# Tuning a minibinder against a type III secretion needle subunit

The target is an EscF/YscF/HrpA family protein from Hyphomicrobiales, the major subunit of a type III secretion needle.

Target sequence: MDFGSITSSIGQSVAQSERNVRERMATMNPDDTVDQLRFQLSMSKHTTLLNLNSTIIKAVHDALNGIIRNIA

Starting minibinder, 78 residues: SPELVAIILKAIKEVLKNGELSREVGQEGYSKFMRRIEESDSEAEKIALRRTYQDIMRLLAKIAPVVRQMHAEANGNQ

Backbone model:
Amino acid sequence: MDFGSITSSIGQSVAQSERNVRERMATMNPDDTVDQLRFQLSMSKHTTLLNLNSTIIKAVHDALNGIIRNIA
Amino acid sequence: SPELVAIILKAIKEVLKNGELSREVGQEGYSKFMRRIEESDSEAEKIALRRTYQDIMRLLAKIAPVVRQMHAEANGNQ
């Protein structure tokens, strides 16, 4: 059973936030304070999504290992 | 118990996709677990099956709001 296929939708959210960070970095004017702030906010959003994704993956992984053992 | 594993994975996948469990999948899961419990000759197995069902429902309740938060963050408007 492929665990990755079960969690693929939440992985897409993380991948999109990474692309958003890359695009902002590529187009920002580093001397523009507003651009610097917007970049920092996109990084913060990406970090938040990484933490949420990790939380879900761990919860599902731990539950499936315990549960599947008990009914197999 | 491939049938029970299949419905567990279906329910988890649905909650990860939608942030909630549909009534149809929830009823299917309940019915399949109850049928298996009723068919069992072992009280130890019945207890394990009831516990497993409860653990699945707790997992889904735990992850659903996190999934909904991820969807909101990904949309950039909350």

The site is almost entirely helical and largely hydrophobic. It combines the target's N-terminal stretch, including M1, I6 and I10, with a longer run from K45 to I71 that presents L49, L52, I56, V60, L64 and I67. The starting binder meets this surface with helices 1 and 3.

All structures and outcomes here are model predictions, and none has been tested in an experiment. Each mutant makes one change to the current lead, initially the starting design, and is compared with that lead.

## D to Y at position 55

One would expect this mutant to bind more weakly than the starting design. The binder's D55, in helix 3, rests against target I67. An aromatic ring might seem a good partner for isoleucine, but the tyrosine mutant cannot be placed reliably on the target, so the cause of the loss is unclear. D55 stays.

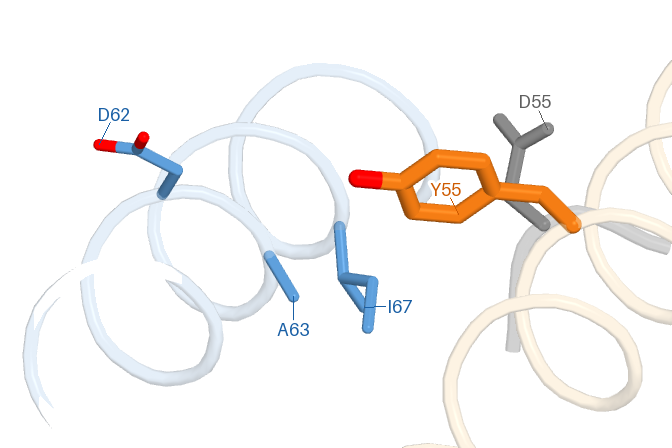
D to Y at position 55, with the old side chain in gray, the new one in orange, and target D62, A63 and I67 in blue. Here and below, any dashes link polar atoms that lie close in one sampled model; the text goes by what most predictions agree on, which may be fewer bonds.

## E to V at position 73

Here E to V raises predicted binding by a large margin. The glutamate, near the end of binder helix 3, lies against target T48 and L49, and valine keeps the same partners. The gain probably comes from better matched chemistry: a compact hydrophobic group can cover leucine and the threonine methyl without the cost of partly burying a charge. This mutant becomes the current lead.

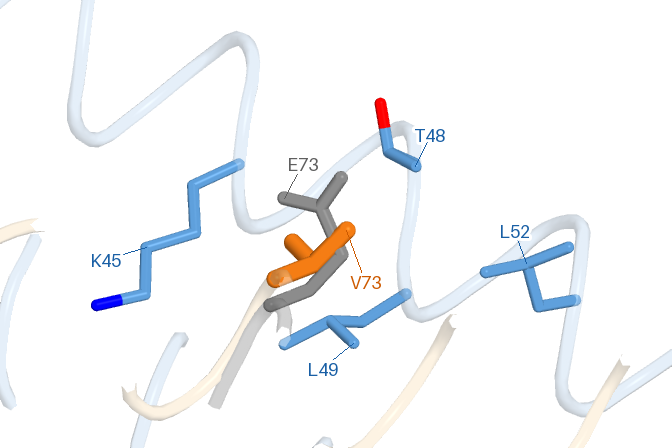
E to V at position 73, with target K45, T48, L49 and L52.

## V to L at position 67

When leucine replaces this valine, binding should weaken sharply. The binder's V67, in helix 3, only grazes target I10 and I56. Leucine makes fuller contact with target I56, but binder L9 loses its packing against target I6. The larger side chain may disturb how helix 1 is seated. The lead keeps V67.

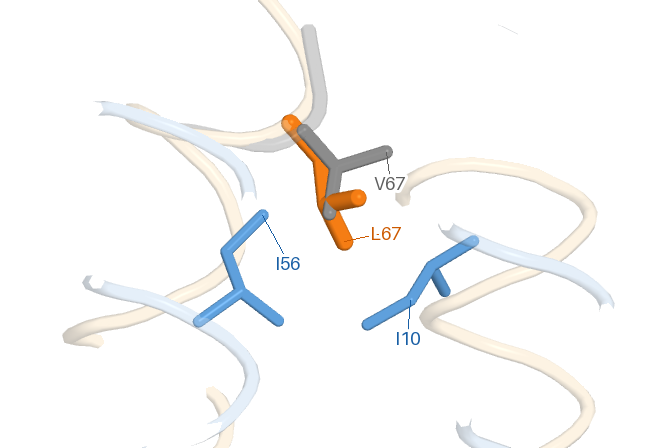
V to L at position 67, with target I10 and I56.

## Q to W at position 69

Q to W yields a binder predicted to grip far less firmly than the current lead. Q69, in binder helix 3, leans on target L52. With tryptophan there is no trustworthy model of the complex to inspect, though the bulky, rigid ring may be hard to accommodate. The change is dropped.

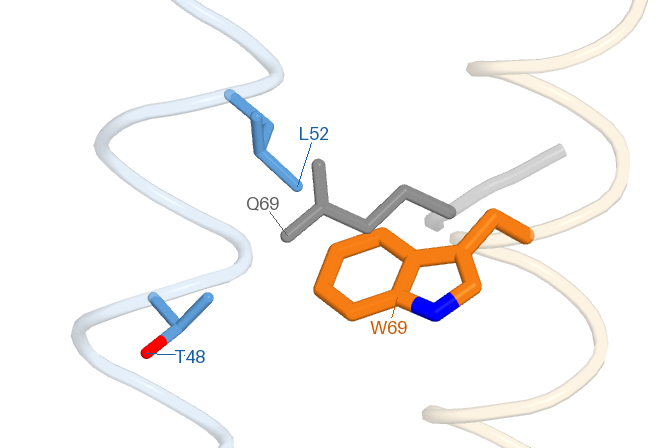
Q to W at position 69, beside target T48 and L52.

## L to Q at position 49

Relative to the current lead, predicted binding is about unchanged for L to Q. The binder's L49, in helix 3, just brushes target I71, as does glutamine. Binder L4 and I8 pick up contact with that same isoleucine, to no clear benefit. Position 49 seems peripheral enough to accept a polar group, and the lead stays as it is.

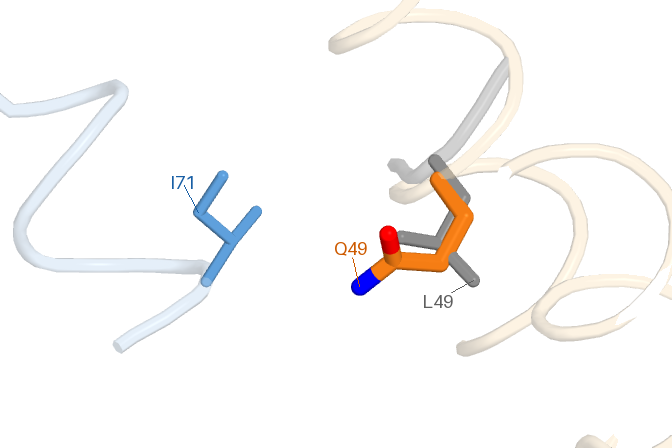
L to Q at binder position 49, near target I71.

## K to Y at position 13

The K to Y mutant is expected to bind much more weakly than the current lead. In binder helix 1, K13 lightly touches target S5 and I6, whereas tyrosine settles against target M1. Binder V67 gains contact with target I56, but binder L9 and L16 lose their packing against target I6 and T7, respectively. The ring may cost helix 1 its fit along the target's N-terminal stretch. K13 is retained.

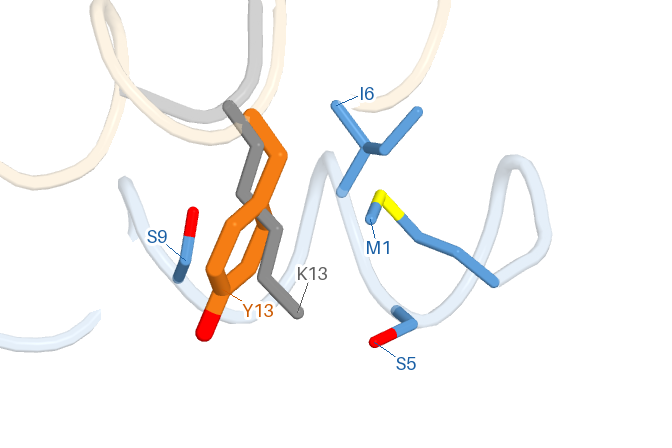
K to Y at position 13, with target M1, S5, I6 and S9.

## N to R at position 77

Here N to R keeps modelled binding roughly steady. Position 77 lies in the binder's C-terminal tail, where neither asparagine nor arginine makes lasting contact with the target. That probably explains why the added length and charge matter so little. The change is not carried forward.

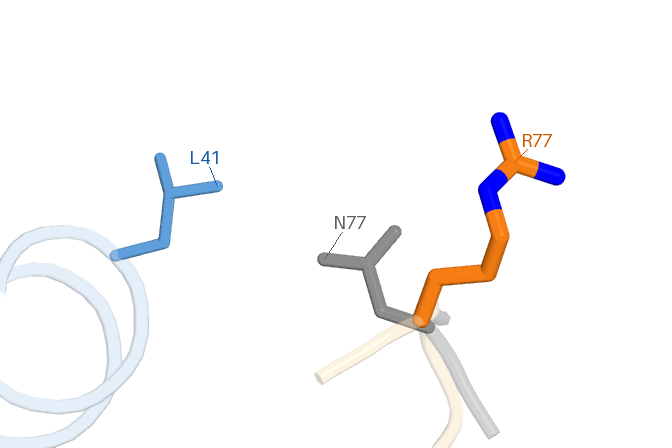
N to R at position 77, shown with target L41.

## V to I at position 73

With isoleucine in place of valine, the hold on the target should weaken. Binder V73 covers target T48 and L49, while isoleucine keeps L49 and trades T48 for K45. Nearby, binder A74 gains contact with target S13 but loses a backbone hydrogen bond to target K45, and binder M70 slips off target I56. Even one extra carbon appears to shift this end of helix 3. V73 stays.

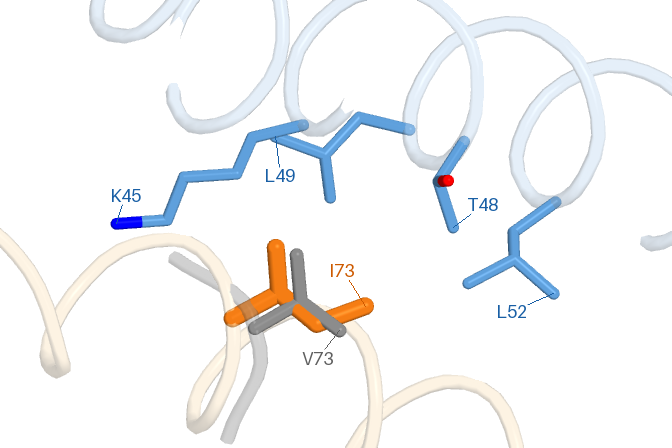
V to I at position 73, with target K45, T48, L49 and L52.

## I to L at position 56

I to L gives a binder predicted to grip more firmly than the current lead. The binder's I56, in helix 3, sits against target I67. Leucine only skims that residue, while binder I8 now packs against it. Moving the side chain's branch point may let helix 1 settle closer, and leucine also generally suits a helix better than isoleucine. This becomes the current lead, carrying L56 and V73.

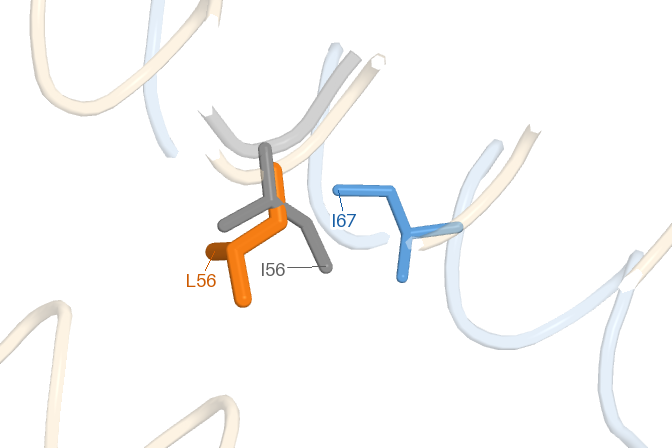
I to L at binder position 56, beside target I67.

## V to S at position 73

For V to S, predicted binding deteriorates greatly relative to the current lead. Valine supplies a nonpolar surface against target T48 and L49, which the small, polar serine presumably cannot replace. That reading rests on chemistry, because the mutant's position on the target is uncertain. The lead keeps its valine.

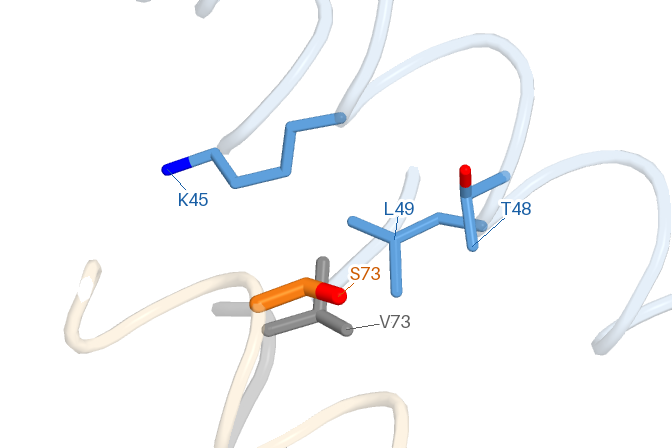
V to S at position 73, with target K45, T48 and L49.

## K to E at position 17

One would expect K to E to leave binding about as tight as in the current lead. Either side chain, in binder helix 1, makes only glancing contact with target S9. A hydrogen bond from binder K13 to target S5 disappears, suggesting that neither this bond nor the charge at position 17 is decisive. K17 stays.

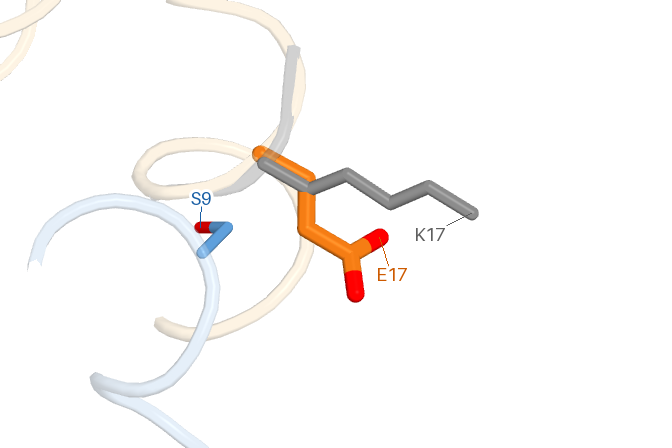
K to E at position 17, near target S9.

## V to L at position 66

Here V to L raises predicted binding. V66, in binder helix 3, contacts target L52 and I56, and leucine retains only the latter. However, binder K62 now meets target A59, and binder I63 meets target I56, so the benefit may come from better seating of the middle of the helix. The mutant becomes the current lead, adding L66 to L56 and V73.

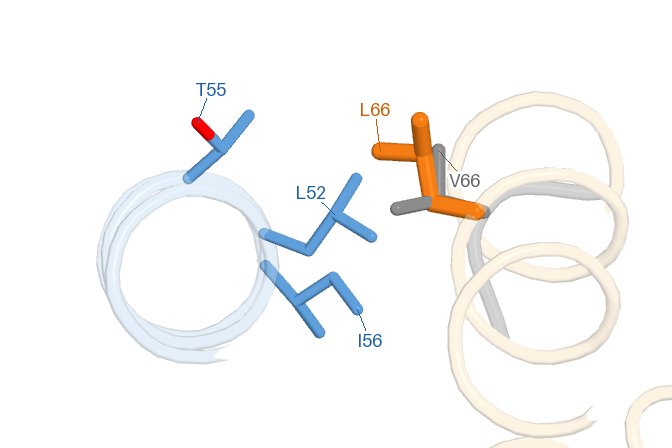
V to L at position 66, with target L52, T55 and I56.

## G to Y at position 76

When tyrosine replaces this glycine, binding should remain much the same. G76, in the binder's tail, is only just within reach of target K45, and the much larger tyrosine engages it no further. The ring apparently finds no useful surface to cover, and the lead keeps G76.

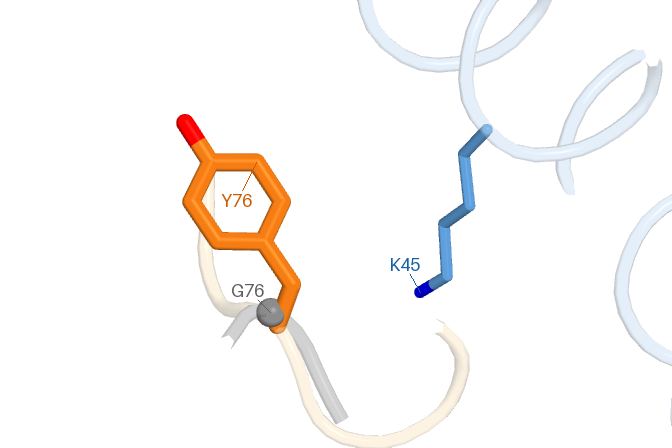
G to Y at position 76, near target K45.

## M to K at position 70

M to K produces a binder with a far weaker predicted grip than the current lead. M70, in binder helix 3, nestles among target I10, L49, L52, N53 and I56, bridging both parts of the site. Lysine replaces that packing with hydrogen bonds to target N53 and the backbone of target I10.

Helix 1 is affected too: binder L9 and I12 lose target I6, and binder L16 exchanges target T7 for I10. The new bonds probably cannot pay for burying a charge in such a hydrophobic pocket. M70 stays.

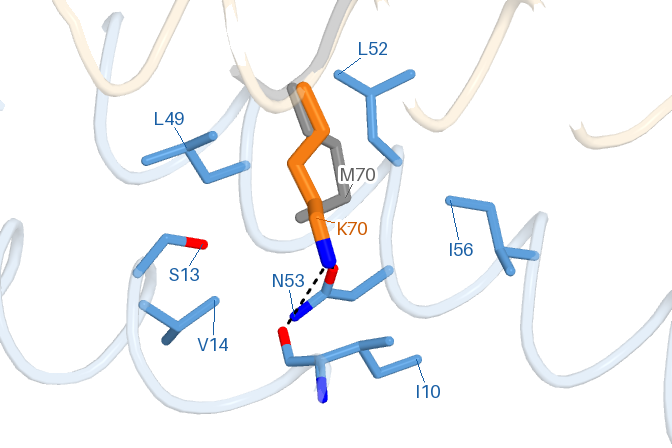
M to K at position 70, among target I10, L49, L52, N53 and I56.

## L to M at position 16

Relative to the current lead, computed binding declines with L to M. The binder's L16, in helix 1, touches target I6, T7 and V60 and makes a backbone hydrogen bond to target S9. Methionine keeps all of this and also reaches target I10 and I56. Yet binder I12 loses target I6, and binder K13 loses target M1. Those losses, perhaps with the cost of ordering a more flexible side chain, may outweigh the added reach. L16 is retained.

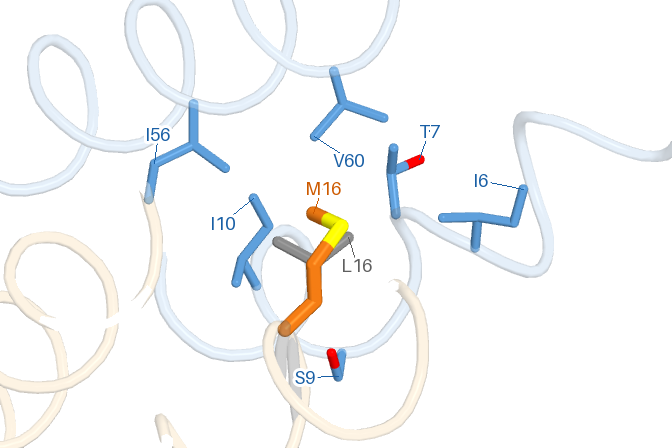
L to M at position 16, with target I6, T7, S9, I10, I56 and V60.

## Q to I at position 69

The Q to I mutant is expected to bind about as tightly as the current lead. Isoleucine rests on target L52 just as glutamine does. Making this helix 3 contact more hydrophobic seems to add little, so the lead is unchanged.

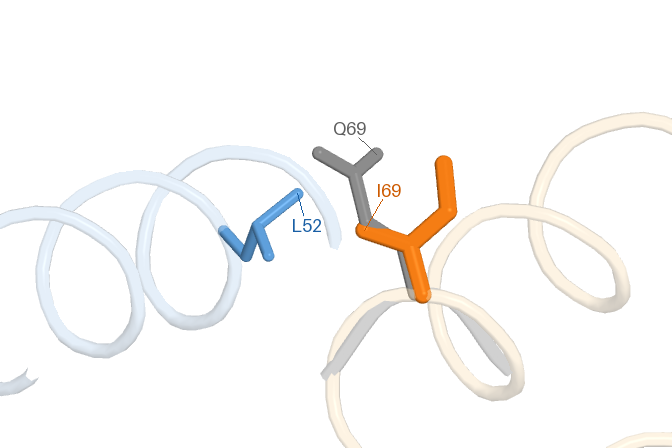
Q to I at position 69, beside target L52.

## Q to N at position 69

Here Q to N holds predicted binding about level. The shorter amide still reaches target L52, and binder G76 gains a backbone hydrogen bond to target K45 without a clear payoff. Taken with the isoleucine and tryptophan mutants, this suggests that position 69 tolerates differences in polarity better than great bulk. Q69 stays.

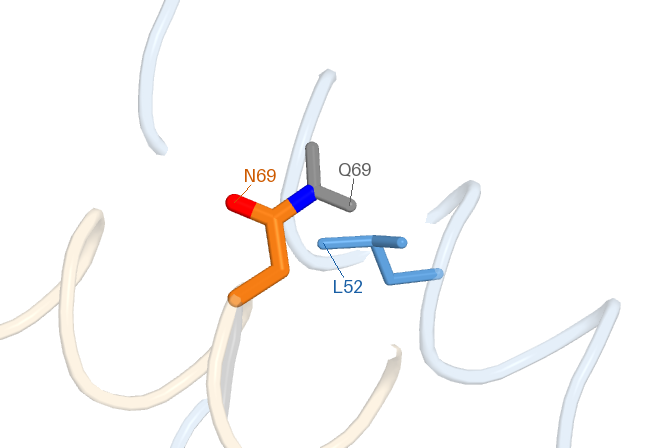
Q to N at position 69, beside target L52.

## A to W at position 74

When tryptophan replaces this alanine, binding should weaken. A74, at the end of binder helix 3, makes only slight contact with target K45 and L49. The ring reaches target Q16 and S17 instead, while binder K13 loses contact with target I6. This polar patch may offer too little in return for accommodating a large aromatic group. The change is dropped.

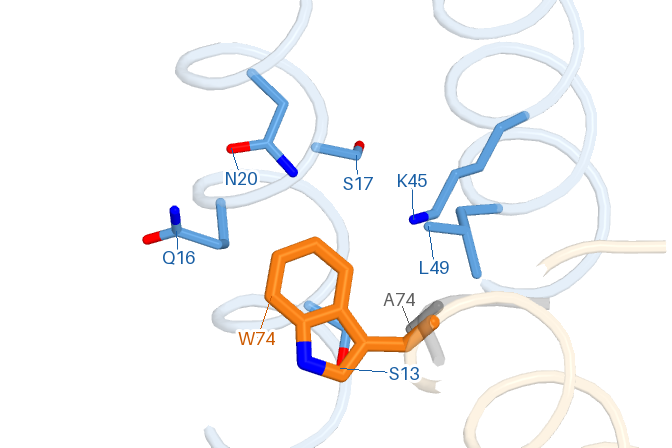
A to W at position 74, with target S13, Q16, S17, N20, K45 and L49.

## I to V at position 12

I to V yields a binder predicted to grip about as firmly as the current lead. I12, in binder helix 1, contacts target I6, V60 and L64, and the shorter valine gives up I6. Target L64 gains binder L59 as a partner while losing binder L9, and binder K13 leaves target M1. The remaining hydrophobic packing appears sufficient, but with no clear gain the lead keeps I12.

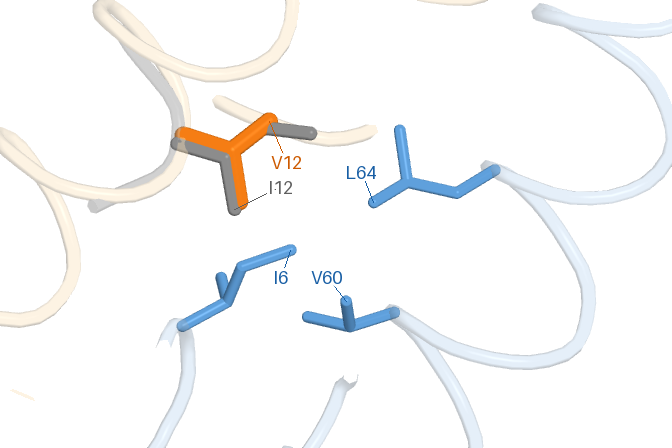
I to V at position 12, with target I6, V60 and L64.

## The final design

The best design in the series carries I to L at position 56, V to L at position 66 and E to V at position 73. It is predicted to bind far better than the start, and its interface is modelled with confidence.

Final sequence: SPELVAIILKAIKEVLKNGELSREVGQEGYSKFMRRIEESDSEAEKIALRRTYQDLMRLLAKIAPLVRQMHAVANGNQ

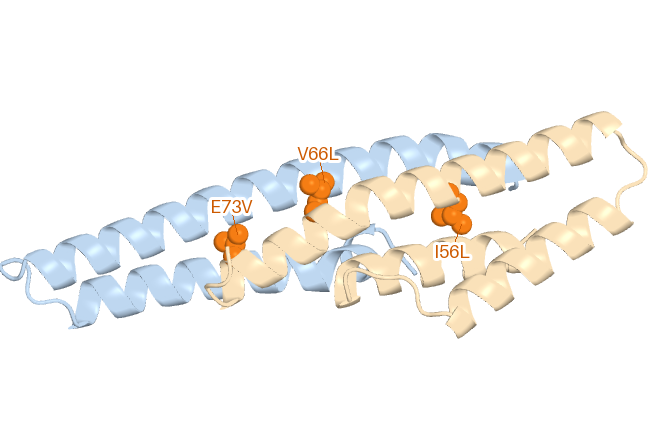
The whole final complex, with the target in pale blue, the binder in pale orange and the side chains that differ from the start as orange spheres.

## What this target wants from a binder

The predictions favor a mostly hydrophobic face spread across two helices. On binder helix 1, V5 and I8 cover target I71 and I67, while L9, I12, K13 and L16 together link the target's N-terminal stretch with its V60 and L64. On binder helix 3, T52, L59, K62, I63, L66, Q69, M70 and V73 follow the target from I71 back to K45.

The clearest preferences are at binder positions 70 and 73. Methionine is strongly favored over lysine in the pocket at 70. Position 73 does best with a compact nonpolar side chain, with valine ahead of isoleucine and far ahead of glutamate or serine. Leucine is favored at 56 and 66, apparently because it helps other binder residues meet the target, and it is preferred to methionine at 16. Position 12 accepts isoleucine or valine, and 69 accepts glutamine, asparagine or isoleucine. The changes tried at the margins, at 17, 49, 76 and 77, make little predicted difference.

The predictions argue against the large aromatics tried at binder positions 13, 55, 69 and 74, and against enlarging V67 to leucine. They favor side chains that fit their own patch while preserving packing elsewhere, especially between helix 1 and the target's N-terminal stretch.